Student: The target is a PucR family transcriptional regulator from Thermomonosporaceae.

Target sequence: MQPELDQFLADRIDEITAEVTGEIAARVPVYAHLRATEILNVVRDALAVYAGACEASAVLPVFRALGAGEACAGQDVRHLESALRTGARVLVRRTASAAARLYPPTAEYITVMETAFIAEGELVGAAVDGHRRAMRPAVASRLSSLLSGN

Starting minibinder: MKEEILIKYYKELKKILTKEELAFIELYIYFVSNGKATKRIRKVFIRYARFLIEENDLDEEDYEELLNI

Modelled complex:
Amino acid sequence: MQPELDQFLADRIDEITAEVTGEIAARVPVYAHLRATEILNVVRDALAVYAGACEASAVLPVFRALGAGEACAGQDVRHLESALRTGARVLVRRTASAAARLYPPTAEYITVMETAFIAEGELVGAAVDGHRRAMRPAVASRLSSLLSGN
Amino acid sequence: MKEEILIKYYKELKKILTKEELAFIELYIYFVSNGKATKRIRKVFIRYARFLIEENDLDEEDYEELLNI
Repeated sequence: MQPELDQFLADRIDEITAEVTGEIAARVPVYAHLRATEILNVVRDALAVYAGACEASAVLPVFRALGAGEACAGQDVRHLESALRTGARVLVRRTASAAARLYPPTAEYITVMETAFIAEGELVGAAVDGHRRAMRPAVASRLSSLLSGN
Repeated sequence: MKEEILIKYYKELKKILTKEELAFIELYIYFVSNGKATKRIRKVFIRYARFLIEENDLDEEDYEELLNI
């Protein structure tokens, strides 16, 4: 757990969320009108995992629900993934910069970056998975019912 | 050797990267030079190198040797 890193990032949540929002809006045209208020809580949850203050498992349902919501809104998973990876680059940069200020260049810096990259993979993966599951056709469920005989 | 490859790329990246970004590479060179670069540490370094290449709009093909270290 990295309580100093978590607090450092949390203290800057508005600034970091604005940067994430701006980068996504600039790079992913379908999200050009994204607003920071729409993602503040998601960014806060992600940063807690990046900092090692929160287990990814506690946050995965939030990211699965995000992906499912985008699927229900008709968003292409590829645009969602592009947005998520764009945001993740900002979070990795902010985490690395914070770690460099807080810790001498030691094995702890390696551990912080390892944690951040694992978090990136797990959270993006959860959202993509949530999207995929929500896009599964109800046809499979209906066929299973019919084959079961009532 | 691995150390020679790292120093080659370090000299080029020193012109491009921020002090904070460069510090991570210097740390990895330290681990390699002292025989302490485990497979775990190398994996983190390669992932971070990919991140830095992307952040600085560099061409991954120019860094193949580094990324396969």

Every structure and binding outcome here is predicted, not measured. What happens with alanine in place of the binder's Arg47?

Tutor: Predicted affinity falls. Arg47, on helix 3, lies against the target's Phe117 and forms a salt bridge with its Glu120. Alanine still touches Phe117 but has no charge to pair, which probably accounts for the loss.

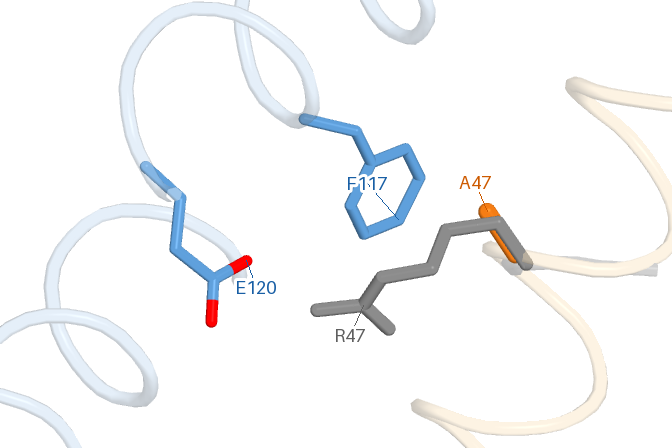
Alanine in place of Arg47 near Phe117 and Glu120, with the old side chain gray, the new one orange and target residues blue. The close-ups each come from a single predicted structure, whose polar contacts are dashed; only those that persist from model to model count as bonds in the text.

Student: And isoleucine in place of Leu27, on helix 2?

Tutor: That is predicted to weaken binding. Leucine covers the target's Pro105, Thr106, Tyr109 and Ile110. Isoleucine is equally hydrophobic but branches nearer the backbone, and it misses Thr106, so shape seems to matter.

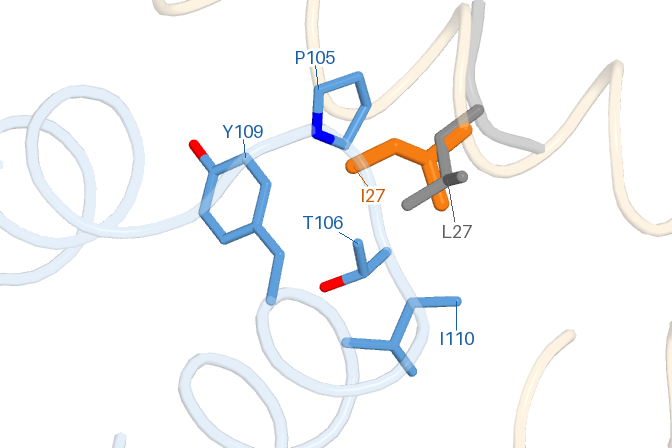
Isoleucine in place of Leu27, with target Pro105, Thr106, Tyr109 and Ile110.

Student: What about that isoleucine together with glutamate in place of Lys14?

Tutor: Predicted affinity decreases again. Position 14, on helix 1, makes no lasting contact with either side chain, while Ile27 now holds only the target's Pro105 and Tyr109. Isoleucine is the likelier cause, given its effect alone.

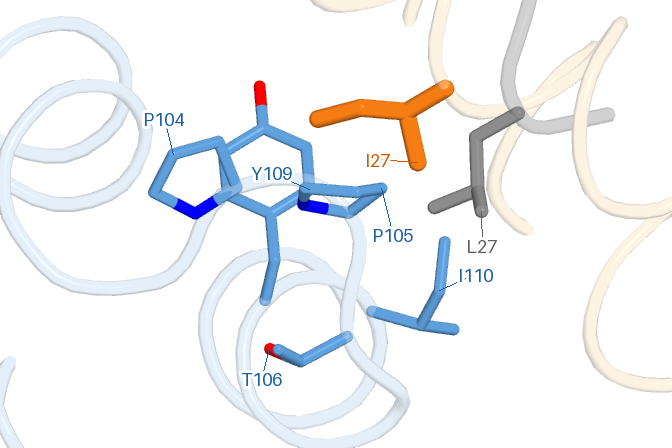
Isoleucine in place of Leu27, with target Pro104, Pro105, Thr106, Tyr109 and Ile110.

Student: Valine in place of Ala23, with threonine in place of Val44?

Tutor: Predicted affinity stays about level, so the starting design remains the incumbent. On helix 2, Val23 reaches the target's Pro105 and Tyr109, where alanine had no steady partner. On helix 3, Thr44 keeps the target's Met113 and Glu114 but trades Ile110 for Phe117. The binder's Arg40 also loses a hydrogen bond. Gains and losses may cancel.

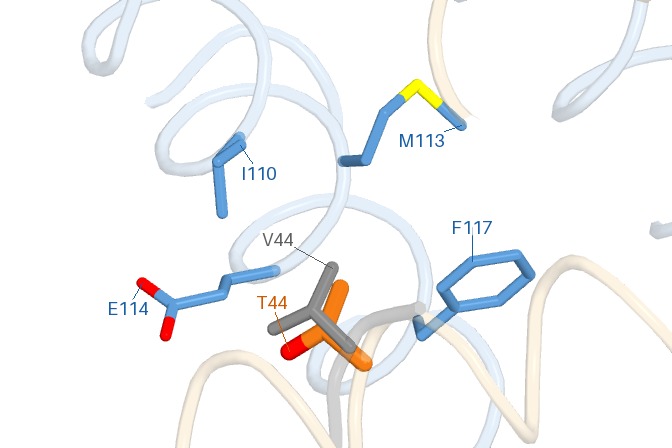
Threonine in place of Val44, with target Ile110, Met113, Glu114 and Phe117.

Student: How does tyrosine do in place of Leu27?

Tutor: The predicted effect is negative. Tyrosine hydrogen-bonds to the backbone of the target's Tyr103 and touches Pro104, but gives up Thr106 and Ile110. The new polar contact apparently cannot make up for leucine's fit.

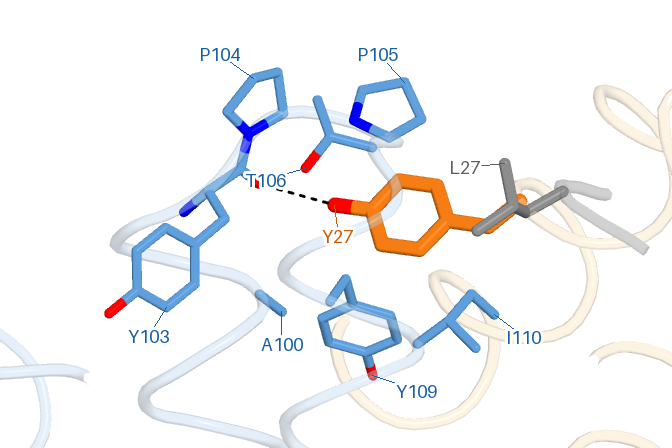
Tyrosine in place of Leu27, with target Tyr103, Pro104, Pro105, Thr106, Tyr109 and Ile110.

Student: Tyrosine in place of Phe24, plus histidine in place of Val44?

Tutor: Predicted affinity falls, and the binder docks differently. Phe24, on helix 2, and Val44 share the target's hydrophobic Ile110 and Met113. In the mutant, Tyr24 meets Phe117 instead, and His44 moves to Gly121 and Glu122, hydrogen-bonding to the latter. Either bulkier, more polar residue could be responsible.

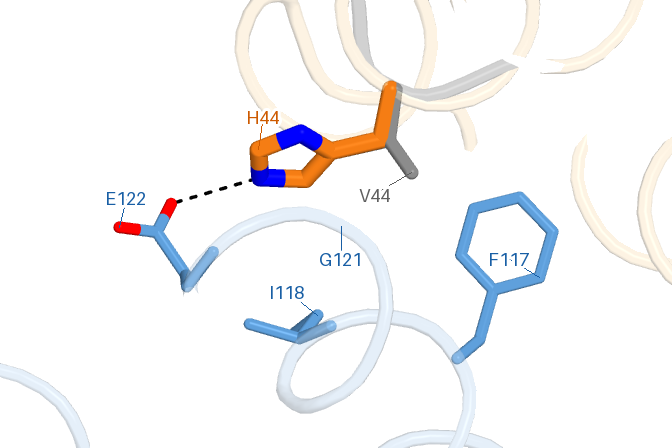
Histidine in place of Val44, with the old binder laid onto the new pose near target Phe117, Gly121 and Glu122.

Student: Tyrosine in place of Glu54?

Tutor: Predicted binding is essentially unchanged, and the incumbent stays. This helix 3 position loses its salt bridge to the target's Arg89 but still rests against it. The bridge may be dispensable, or the ring may compensate.

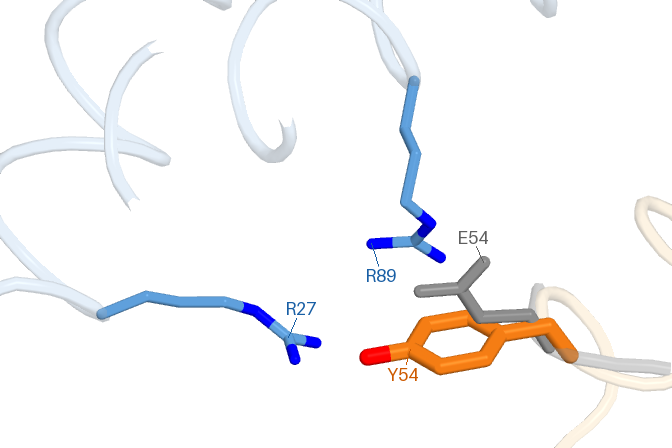
Tyrosine in place of Glu54, with target Arg27 and Arg89.

Student: What of isoleucine in place of Glu20 and valine in place of Tyr48?

Tutor: Predicted affinity drops sharply. On helix 2, Ile20 cannot make glutamate's hydrogen bond to the target's Ser97, and it loses Ala100. On helix 3, the smaller Val48 keeps the target's Met113 and Phe117 but falls short of Ala96. The two effects cannot be separated.

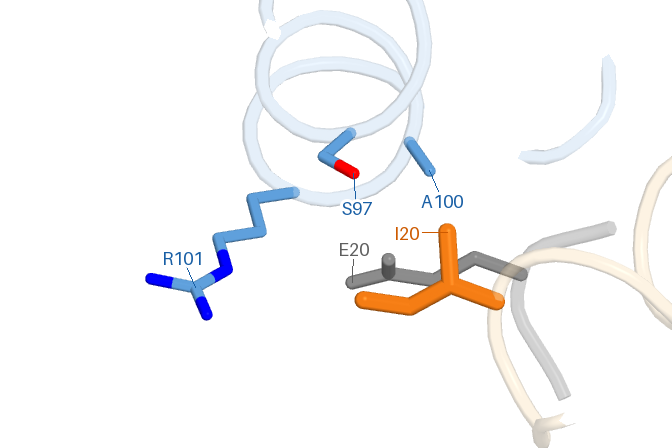
Isoleucine in place of Glu20, with target Ser97, Ala100 and Arg101.

Student: Valine in place of Ala23, paired with leucine in place of Phe24?

Tutor: Predicted affinity rises, and this mutant becomes the incumbent. Val23 adds a contact with the target's Tyr109, while Leu24 keeps phenylalanine's partners, Tyr109, Ile110 and Met113. The pair may fit this hydrophobic patch more snugly, though neither change can take the credit alone.

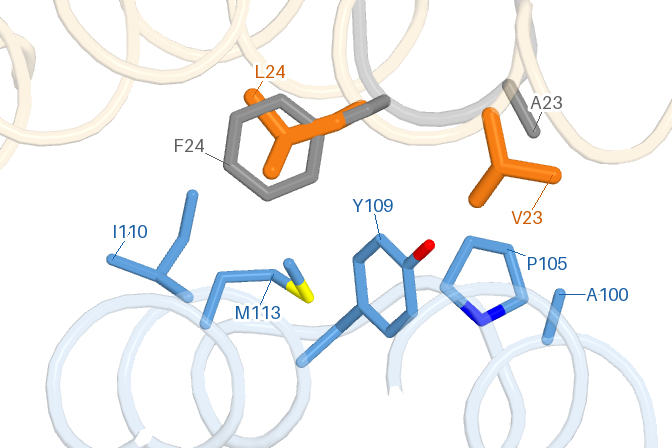
Valine and leucine in place of Ala23 and Phe24, with target Tyr109, Ile110 and Met113.

Student: From there, aspartate in place of Glu20 and leucine in place of Arg40?

Tutor: The predicted effect is strongly negative. The shorter Asp20 still hydrogen-bonds to the target's Ser97 but no longer nestles against it or Ala100. Leu40, on helix 3, touches the target's Glu114 but lacks arginine's salt bridge to it and hydrogen bond to Thr111. Both changes may contribute.

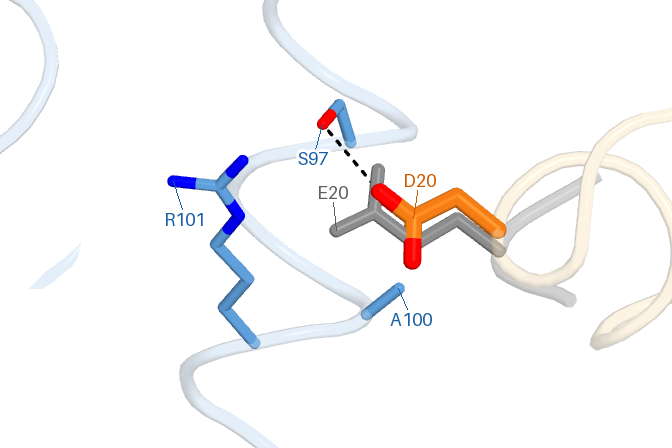
Aspartate in place of Glu20, with target Ser97, Ala100 and Arg101.

Student: Threonine in place of Val44, by itself?

Tutor: It is predicted to weaken binding. Threonine keeps valine's partners, the target's Ile110, Met113 and Glu114, but the binder's Leu24 loses Ile110 and its Leu27 loses Tyr109. A hydroxyl probably suits this largely hydrophobic spot less well than a methyl.

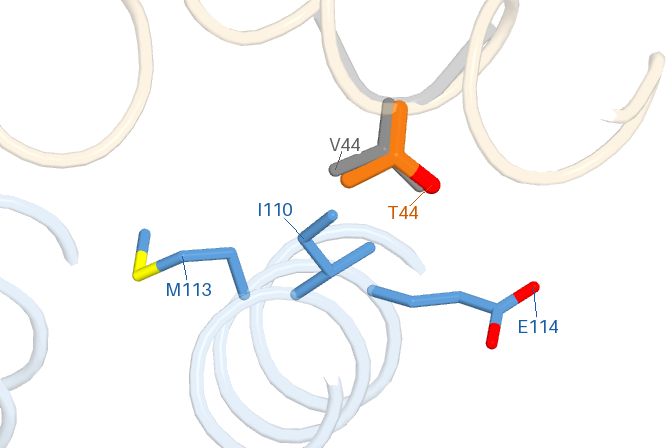
Threonine in place of Val44, with target Ile110, Met113 and Glu114.

Student: And tyrosine in place of Leu24?

Tutor: Predicted affinity decreases. Tyrosine keeps the target's Tyr109 but loses Ile110 and Met113. Since phenylalanine reaches all three in the starting design, the hydroxyl seems a likelier problem than the ring.

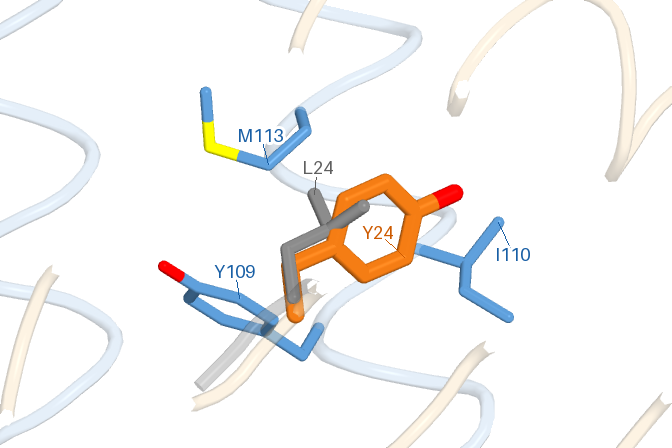
Tyrosine in place of Leu24, with target Tyr109, Ile110 and Met113.

Student: Lysine in place of Arg40, with arginine in place of Glu54?

Tutor: Together they are predicted to weaken binding greatly. Lys40 preserves the salt bridge to the target's Glu114 but not the hydrogen bond to Thr111. Arg54 replaces a salt bridge with like charges side by side at the target's Arg89. Repulsion may add to the lost bond, though neither change is isolated.

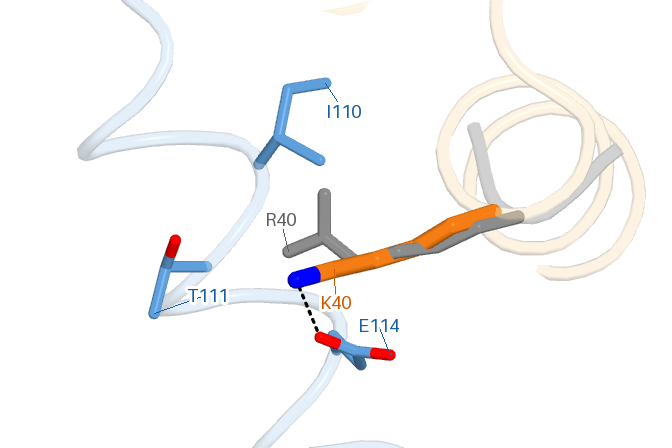
Lysine in place of Arg40, with target Ile110, Thr111 and Glu114.

Student: What about tryptophan in place of both Val44 and Arg47?

Tutor: Predicted affinity falls steeply, and no reliable binding arrangement emerges, so the new contacts are unknown. Plausibly two large rings crowd the interface where valine fits against the target's Ile110 and Met113. The charge that pairs with its Glu120 is also gone.

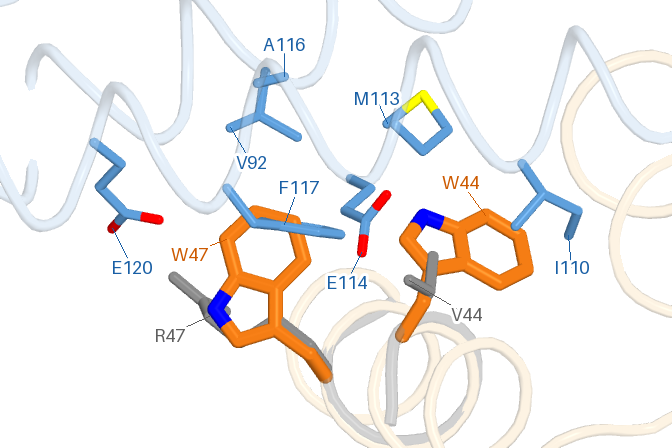
Tryptophans in place of Val44 and Arg47, laid onto the earlier design's pose near target Ile110, Met113, Phe117 and Glu120.

Student: Valine in place of Phe31?

Tutor: The predicted effect is negative. From helix 2, phenylalanine reaches the target's Ala107 and Ile110, whereas valine seems too short to hold either. The binder's Leu24 and Leu27 lose contacts too, suggesting the ring helps seat the helix.

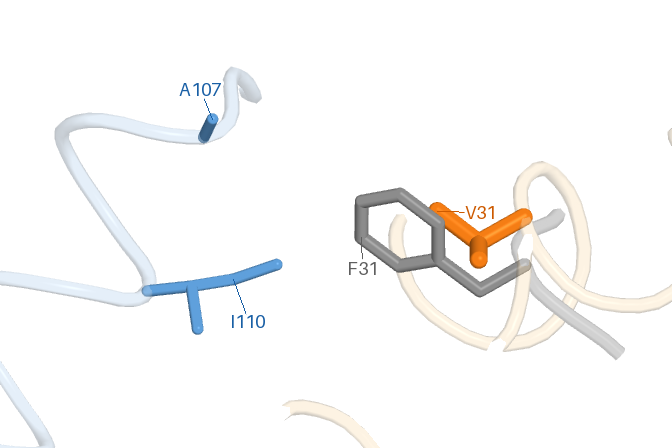
Valine in place of Phe31, with target Ala107 and Ile110.

Student: Phenylalanine in place of Ile41, on helix 3?

Tutor: Predicted affinity goes down. Both residues touch the target's Ile110, but with the ring present, the binder's Val44 loses Ile110 and its Phe31 loses Ala107. The extra bulk may push those neighbors away.

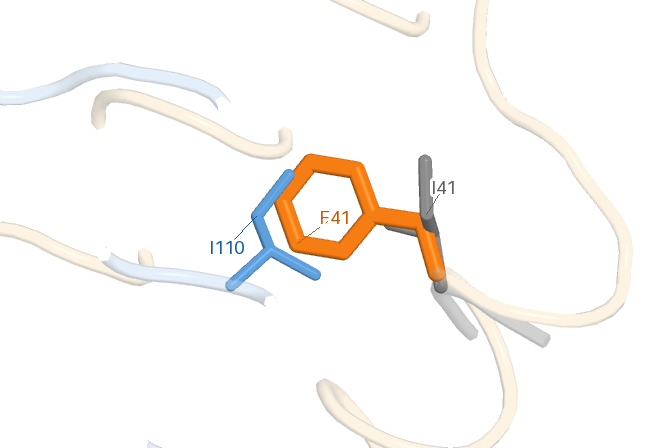
Phenylalanine in place of Ile41, with target Ile110.

Student: Alanine in place of Val44?

Tutor: Predicted affinity decreases greatly, and the binder's placement becomes uncertain. Removing just two methyl groups presumably leaves a gap against the target's Ile110, Met113 and Glu114, which points to valine as an anchor.

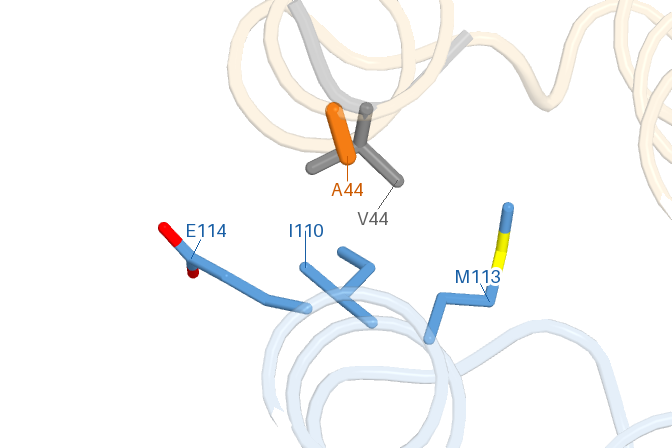
Alanine in place of Val44, with target Ile110, Met113 and Glu114.

Student: Leucine in place of Glu21?

Tutor: This is predicted to strengthen binding, and the mutant becomes the incumbent. Glu21, on helix 2, has no stable partner, while leucine lies against the target's Arg93, perhaps along its nonpolar stem. The binder's Val23 gains Ala100, and its loop residue Asp57 forms a salt bridge with the target's Arg27. These gains seem to outweigh Glu20 losing its hydrogen bond to Ser97.

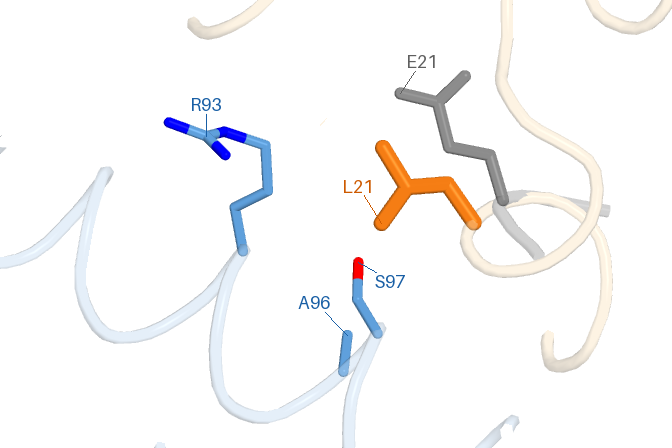
Leucine in place of Glu21, with target Arg93, Ala96 and Ser97.

Student: Aspartate in place of Glu20, with lysine in place of Tyr48?

Tutor: The predicted effect is heavily negative, with no dependable docking to inspect. Aspartate shortens a side chain that rests on the target's Ser97 and Ala100, and lysine puts a charge where a ring covers its Met113 and Phe117. Either could be damaging.

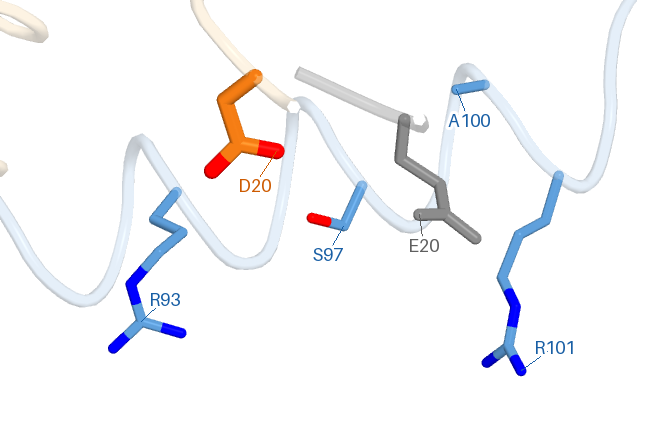
Aspartate in place of Glu20, laid onto the earlier design's pose near target Ser97 and Ala100.

Student: Which design comes out best overall?

Tutor: The incumbent carrying Leu21, Val23 and Leu24, which has a confidently modelled interface and higher predicted affinity than the start.

Final sequence: MKEEILIKYYKELKKILTKELLVLIELYIYFVSNGKATKRIRKVFIRYARFLIEENDLDEEDYEELLNI

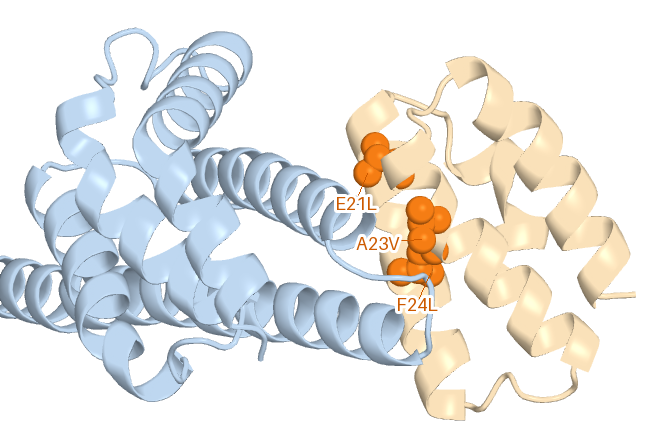
The final complex, with the target pale blue, the binder pale orange and side chains that differ from the start as orange spheres.

Student: So what does this target want from a binder?

Tutor: The predictions favor closely fitted hydrophobic side chains from helices 2 and 3 around the target's Tyr109, Ile110 and Met113: valine at 23 paired with leucine at 24, leucine at 27, phenylalanine at 31, isoleucine at 41 and valine at 44. Leucine at 21 extends the contact to the target's Arg93. The binder's Tyr48 and Phe51 cover the target's Phe117, though neither is varied alone.

Around that core, they favor complementary charges, with the binder's Arg47 facing Glu120, its Arg40 facing Glu114 and Thr111, and its Glu55 and Asp57 facing target arginines. Position 54 tolerates tyrosine. Glu20 and Arg40 look worth keeping, although that evidence comes only from paired changes.

They disfavor hydroxyls at 24, 27 and 44, isoleucine at 27, smaller residues at 31 and 44, extra bulk at 41, removal of the charge at 47 and, less certainly, large rings at 44 or a positive charge at 48 or 54.